Mutating a minibinder against a polymerase nucleotidyl transferase domain

The target was the polymerase nucleotidyl transferase domain-containing protein of Candidatus Gottesmanbacteria.

Target sequence: MRDIQEEAKLLAAKIVNYCRPQKIILFGSVARNEKDNDSDIDFLIVKESEKKRPFRIKEVFEALRGVERNYPLDVIVYTPSELEKRLFLGDYFIKRILTEGKVIYGQE

Starting binder: QNFFEKEIYDFLEDFESKEDIIDFITDFLASNGLSKELIEQFKEKAKKMSPQRLEELIAKMMKLQSYRPMSEKELEEIVKEFLEN

Predicted complex (target, then binder):
Amino acid sequence: MRDIQEEAKLLAAKIVNYCRPQKIILFGSVARNEKDNDSDIDFLIVKESEKKRPFRIKEVFEALRGVERNYPLDVIVYTPSELEKRLFLGDYFIKRILTEGKVIYGQE
Amino acid sequence: QNFFEKEIYDFLEDFESKEDIIDFITDFLASNGLSKELIEQFKEKAKKMSPQRLEELIAKMMKLQSYRPMSEKELEEIVKEFLEN
């Protein structure tokens, strides 16, 4: 059984192959190395899309169809412009992700 | 976890109508292999349900999907229970 860091990398690779996002940021307890207290994998995915957010999340999980997962996966998907808008408006949740998260795919 | 639940409620606001909600659910069910018969039963009942009840179903399905890969059987059970009131 792979550990949570190995699983995060595996899932990110599957998502990249299927969805072709611009960036994936790992955040939350795994990014802070607190894995014993929180076993969830948390991704912020930056991807240009014309779909409403529920459909973007559904697409991510379609990329993972048939893939064994040992840890819960939580995903949020924003377009680049949506992310910029939230930062401009002072969204502290997004600021925290960018401060504490690790870019595991794409340009920093 | 708390912020994931908050994100679910946040993205539910993207739906502009009850029809959008029903379309999302039926697409979700079809993608996960549910039979056309069960999907049609869902659609007929969903027309009479409140948007709030339909959003509760979405939240439940999304939470299950977060925890582990869903089986067709698990999803069928969730849908059948939801339809029974």

All structures and binding effects here are model predictions, and experiments might show otherwise.

1. Met62→Phe + Arg68→Tyr. Binder Met62 lay against target Ile57, and the Arg68 backbone hydrogen-bonded to target Arg69. The prediction was that the pair left binding about unchanged, so the starting design remained the incumbent. Phe62 added contact with target Pro54, but Tyr68 gave up the hydrogen bond, and gain and loss may have cancelled.

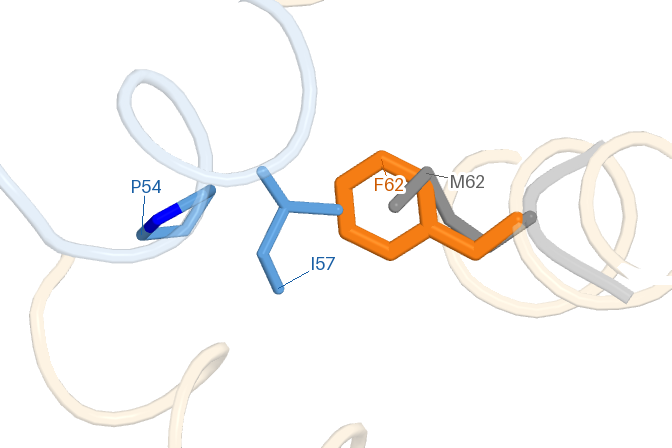
Met62→Phe beside target Pro54 and Ile57, with the old side chain gray, the new one orange and target residues blue. In every panel, a dashed line is a polar contact in that particular model; the text goes by what most predictions agree on, which may be fewer bonds.

2. Phe3→Met + Glu16→Leu. Binder Phe3 rested on target Phe27, Asp42 and Phe93, while Glu16 formed a salt bridge with target Lys52. Predicted affinity fell sharply. The mutant had no reliable placement; losing the aromatic ring, the charge or both could have been responsible.

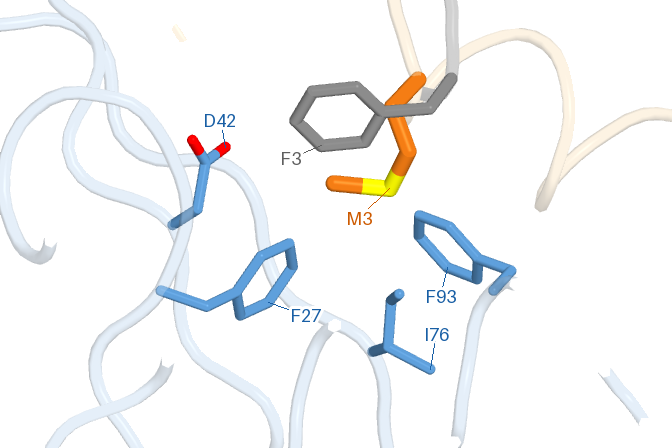
Phe3→Met with target Phe27, Asp42, Ile76 and Phe93.

3. Asp10→Ala + Tyr67→Trp. Binder Asp10 paired with target Arg53 and Arg86, and Tyr67 leaned on target Pro72. This mutant was predicted to bind far more weakly than the incumbent. Its position was uncertain, leaving no contacts to distinguish the missing acid from the larger ring.

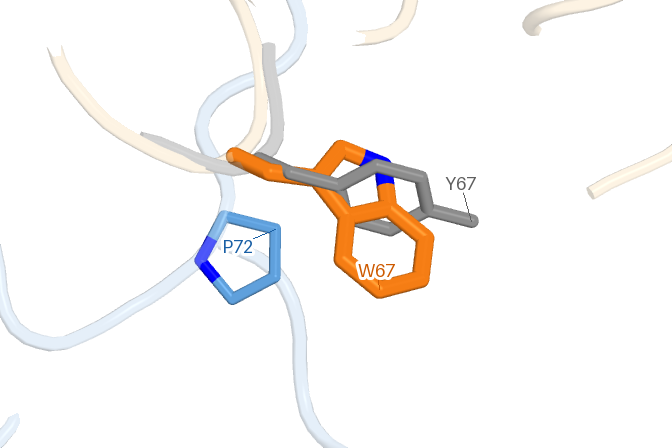
Tyr67→Trp near target Pro72.

4. Phe4→Trp + Asp14→Tyr. Binder Phe4 touched target Asp74; Asp14 sat against target Lys52, Arg53 and Pro54, making a salt bridge with the arginine. The mutations were expected to weaken binding greatly. No dependable complex emerged. Tyrosine plausibly suited this basic patch poorly, although the bulky tryptophan may also have interfered.

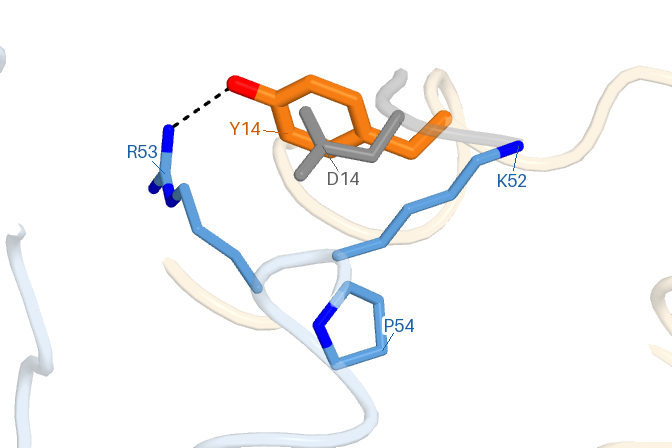
Asp14→Tyr with target Lys52, Arg53 and Pro54.

5. Phe15→Val + Asn32→His. Binder Phe15, in the loop after helix 1, covered target Pro54, while Asn32 grazed target Arg65. Computed affinity dropped steeply, and the binding geometry was unresolved. Valine may have been too short to cover the proline, but the histidine could not be excluded as a cause.

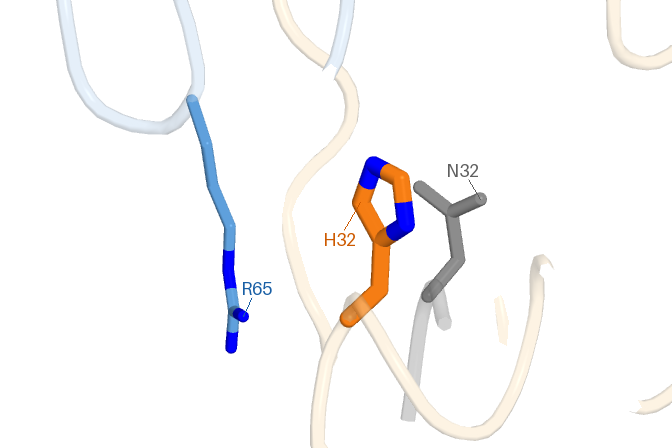
Asn32→His near target Arg65.

6. Asp14→Glu + Asp20→Glu. These binder aspartates formed salt bridges with target Arg53 and Lys52, respectively. The mutant was predicted to bind more strongly and became the incumbent. Both bridges survived, Glu14 added a backbone hydrogen bond to Lys52, and Glu20 packed against that lysine. Binder Glu7 also paired with Arg53. Longer acids probably reached these flexible basic side chains more comfortably.

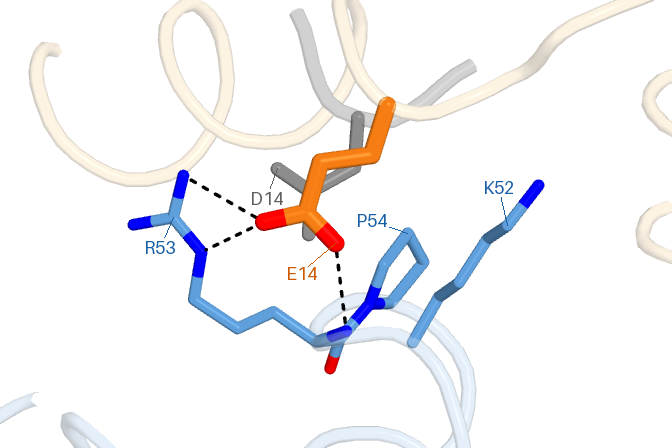
Asp14→Glu with target Lys52, Arg53 and Pro54.

7. Phe11→Trp + Ser66→Asp. Binder Phe11 contacted target Arg53, Pro54 and Ile57. The Ser66 hydroxyl hydrogen-bonded to target Asp74 and the backbone of target Leu73. The model indicated much weaker binding. Trp11 kept the same neighbors, whereas Asp66 lost the hydroxyl's bonds and put a negative charge beside Asp74, making it the likelier cause.

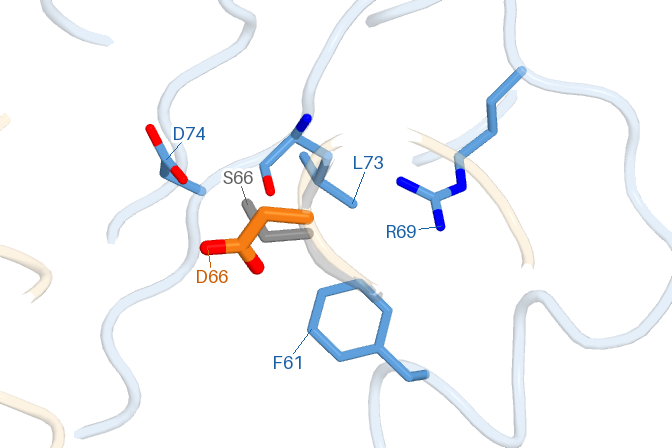
Ser66→Asp with target Phe61, Arg69, Leu73 and Asp74.

8. Phe15→Tyr + Glu16→Gln. These binder loop residues met target Pro54 and Lys52, respectively. Predicted affinity was far lower, and the mutant could not be placed with confidence. Although shapes changed little, the added hydroxyl or the lost charge may have unsettled the loop's contacts.

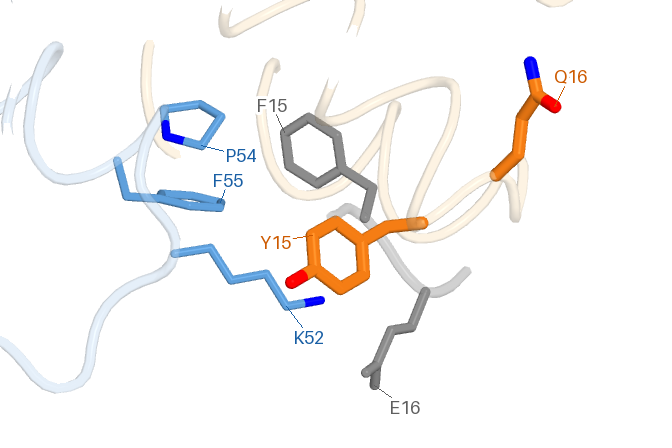
Phe15→Tyr and Glu16→Gln with target Lys52, Pro54 and Phe55.

9. Phe42→Gln + Met62→Phe. Binder Phe42, in helix 3, had no lasting contact with the target; Met62 touched target Ile57. Modelled binding was stronger than the incumbent's, and both mutations were kept. Gln42 stayed off the interface, while Phe62 spanned target Pro54 and Ile57, a nonpolar surface suited to a ring. Since Phe62 had brought no net gain in mutant 1, either Tyr68 had masked its benefit or Gln42 helped indirectly.

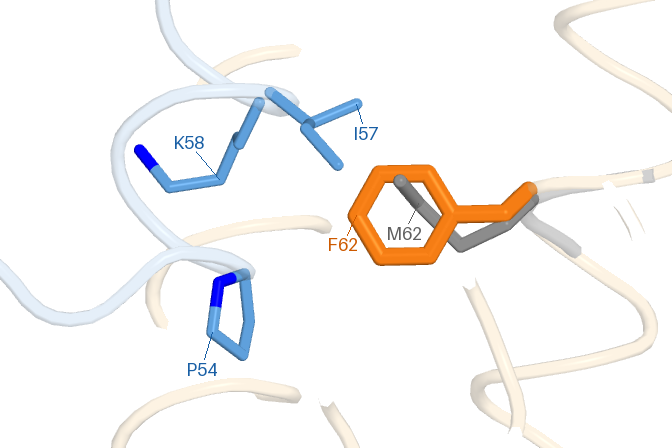
Met62→Phe with target Pro54, Ile57 and Lys58.

10. Glu7→Phe + Asp27→Glu. Binder Glu7 paired with target Arg53, hydrogen-bonded to target Tyr78 and touched target Ile76. Binder Asp27 paired with target Lys58. The combination was predicted to weaken binding. Phe7 met target Ile76 and Phe93 but could not replace the polar bonds, and Glu27 lost the Lys58 bridge. Either loss might have mattered.

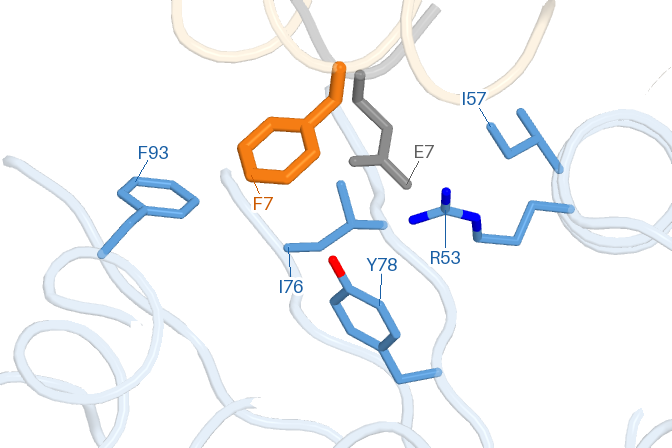
Glu7→Phe with target Arg53, Ile57, Ile76, Tyr78 and Phe93.

11. Gln1→Ser + Glu7→Phe. Binder Gln1 had no steady partner, while Glu7 engaged target Arg53, Ile76 and Tyr78. Computed affinity went down. Ser1 only brushed the target, and Phe7 rested on target Phe93. A similar decline with a different companion mutation suggested that nonpolar packing was a poor substitute for the glutamate.

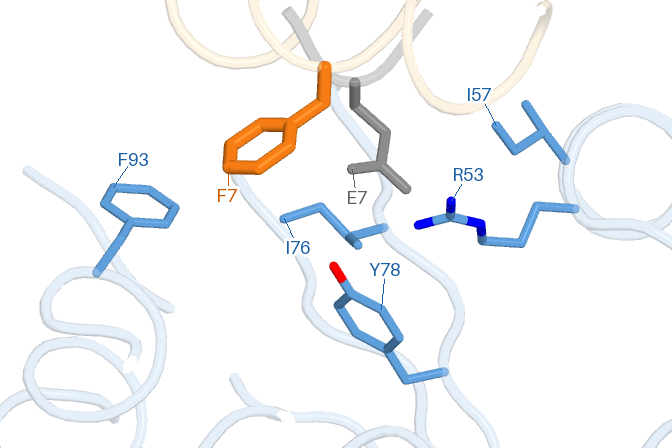
Glu7→Phe amid target Arg53, Ile57, Ile76, Tyr78 and Phe93.

12. Phe24→Val + Phe62→Asn. Binder Phe24 lay across target Pro54, Phe55 and Lys58, and Phe62 across Pro54 and Ile57. The mutant was expected to bind far more weakly than the incumbent. It found no trustworthy orientation, perhaps because the smaller side chains left this hydrophobic helix face poorly covered.

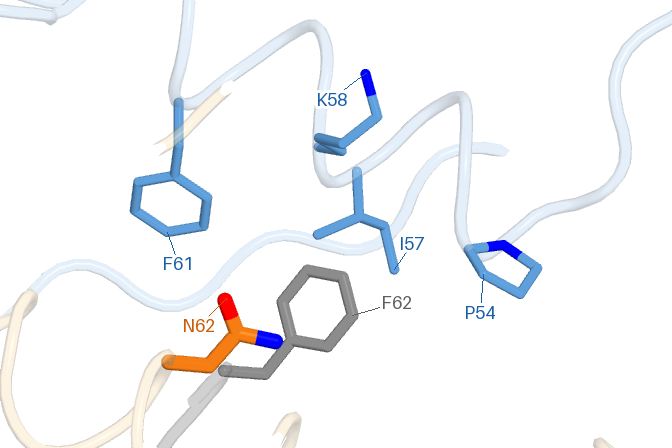
Phe62→Asn with target Pro54, Ile57, Lys58 and Phe61, the mutant overlaid on the earlier design's pose.

13. Gln1→Tyr + Ser66→Asn. Binder Gln1 lacked a stable contact, and the Ser66 hydroxyl linked target Leu73 and Asp74. The prediction was a large loss of binding. Asn66 still bonded to Asp74 but, like Asp66, lacked a side-chain bond to the Leu73 backbone, suggesting that this site needed serine's compact hydroxyl. Tyr1 may also have contributed: it settled on target Phe93, while binder Phe3 lost contact with target Asp74 and Ile76.

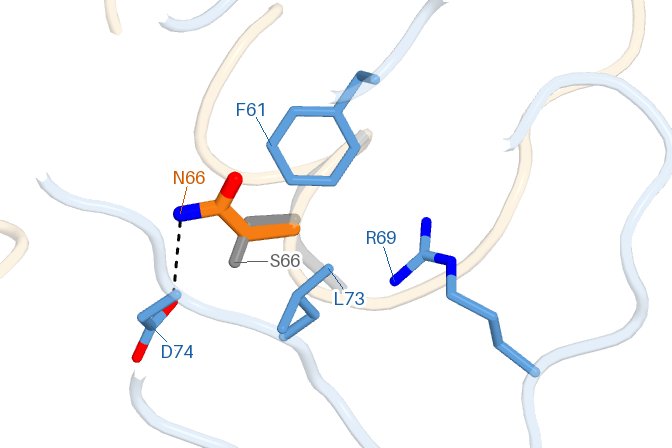
Ser66→Asn with target Phe61, Arg69, Leu73 and Asp74.

14. Phe11→Ser + Pro69→Ser. Binder Phe11 touched target Arg53, Pro54 and Ile57, and binder Pro69 rested on target Arg69. Predicted affinity rose, giving a new incumbent. Ser69 hydrogen-bonded to the backbone of target Leu64 and Val67, which proline could not do. Ser11 no longer reached Ile57, but binder Phe4 and Leu12 gained target Phe61 and Pro54, respectively. New bonds or closer seating may have outweighed the accompanying loss of binder Asp10's salt bridges.

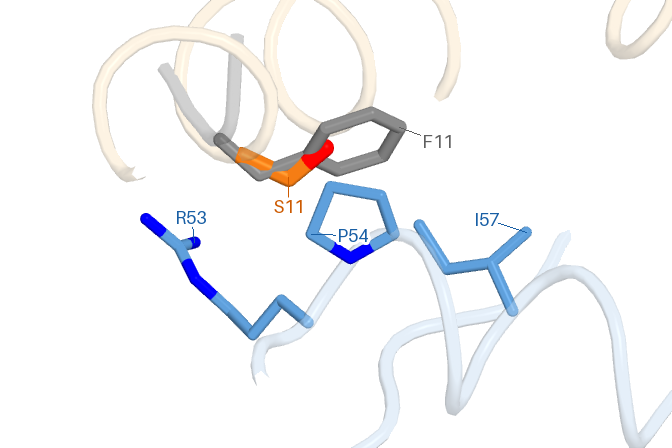
Phe11→Ser with target Arg53, Pro54 and Ile57.

15. Glu14→Gln + Glu20→Arg. These binder glutamates paired with target Arg53 and Lys52, respectively. The mutant was computed to bind much more weakly than the incumbent. Gln14 retained its packing but no salt bridge, and Arg20 made no lasting contact. The basic patch apparently required opposing charge as well as fit.

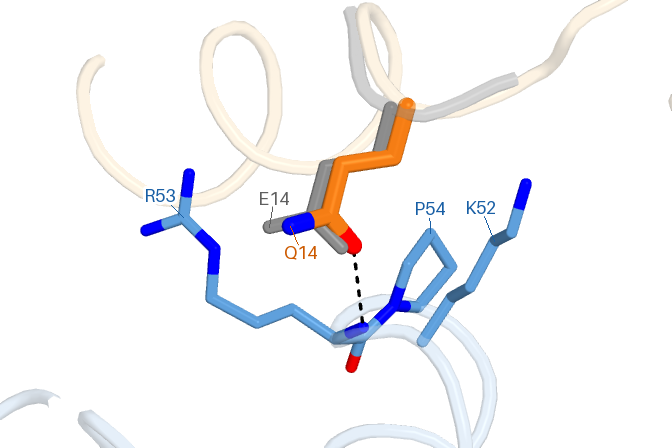
Glu14→Gln with target Lys52, Arg53 and Pro54.

16. Gln1→Ser + Glu16→Asp. Binder Gln1 had no regular partner, and Glu16 paired with target Lys52. The model left binding essentially unchanged, so the incumbent stood. Asp16 preserved the bridge, suggesting that charge mattered more than length there. Ser1 hydrogen-bonded to target Asp40, Asp42 and Asp74, yet these contacts brought no evident net benefit.

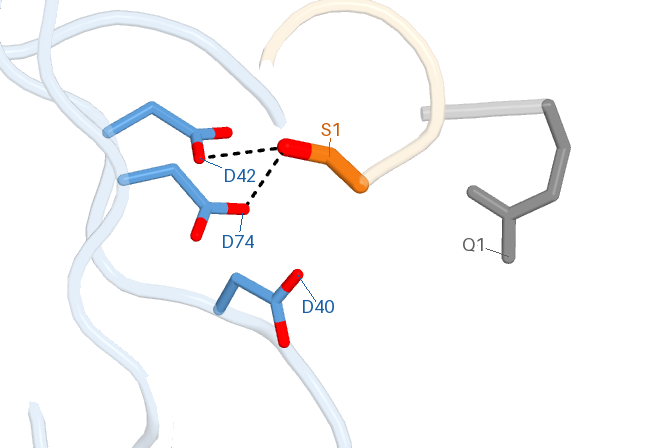
Gln1→Ser with target Asp40, Asp42 and Asp74, the old binder overlaid on the new pose.

The best design was mutant 14, carrying Phe11→Ser + Asp14→Glu + Asp20→Glu + Phe42→Gln + Met62→Phe + Pro69→Ser. Its interface was modelled with confidence, and it was predicted to bind far better than the starting design.

Final binder: QNFFEKEIYDSLEEFESKEEIIDFITDFLASNGLSKELIEQQKEKAKKMSPQRLEELIAKMFKLQSYRSMSEKELEEIVKEFLEN

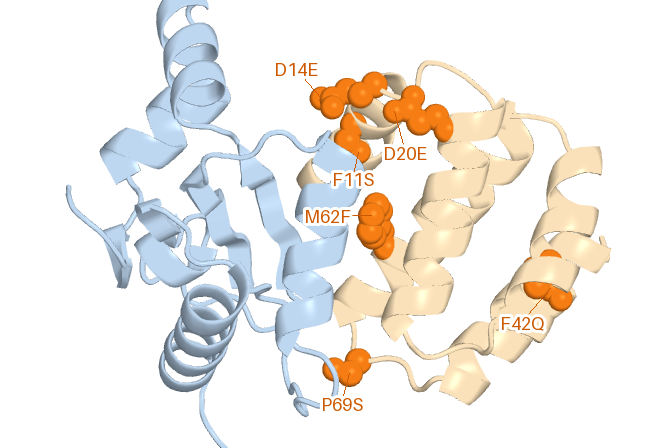
The whole final complex, with the target pale blue, the binder pale orange and side chains that differ from the start as orange spheres.

Because mutations came in pairs, individual preferences remained inferences. The predictions favored acids facing target Lys52 and Arg53: glutamate at binder positions 7, 14 and 20, and either acid at 16. They favored phenylalanine at binder positions 15, 24 and 62 around target Pro54, and at 3 and 4 over the surface bearing target Asp74 and Ile76. Serine suited binder positions 66 and 69, where its hydroxyl reached the target backbone, and position 11 needed no ring. The changes to avoid were removing the charges that faced Lys52 and Arg53, shrinking the rings at 15, 24 and 62, and putting a larger or acidic side chain at 66, beside target Asp74.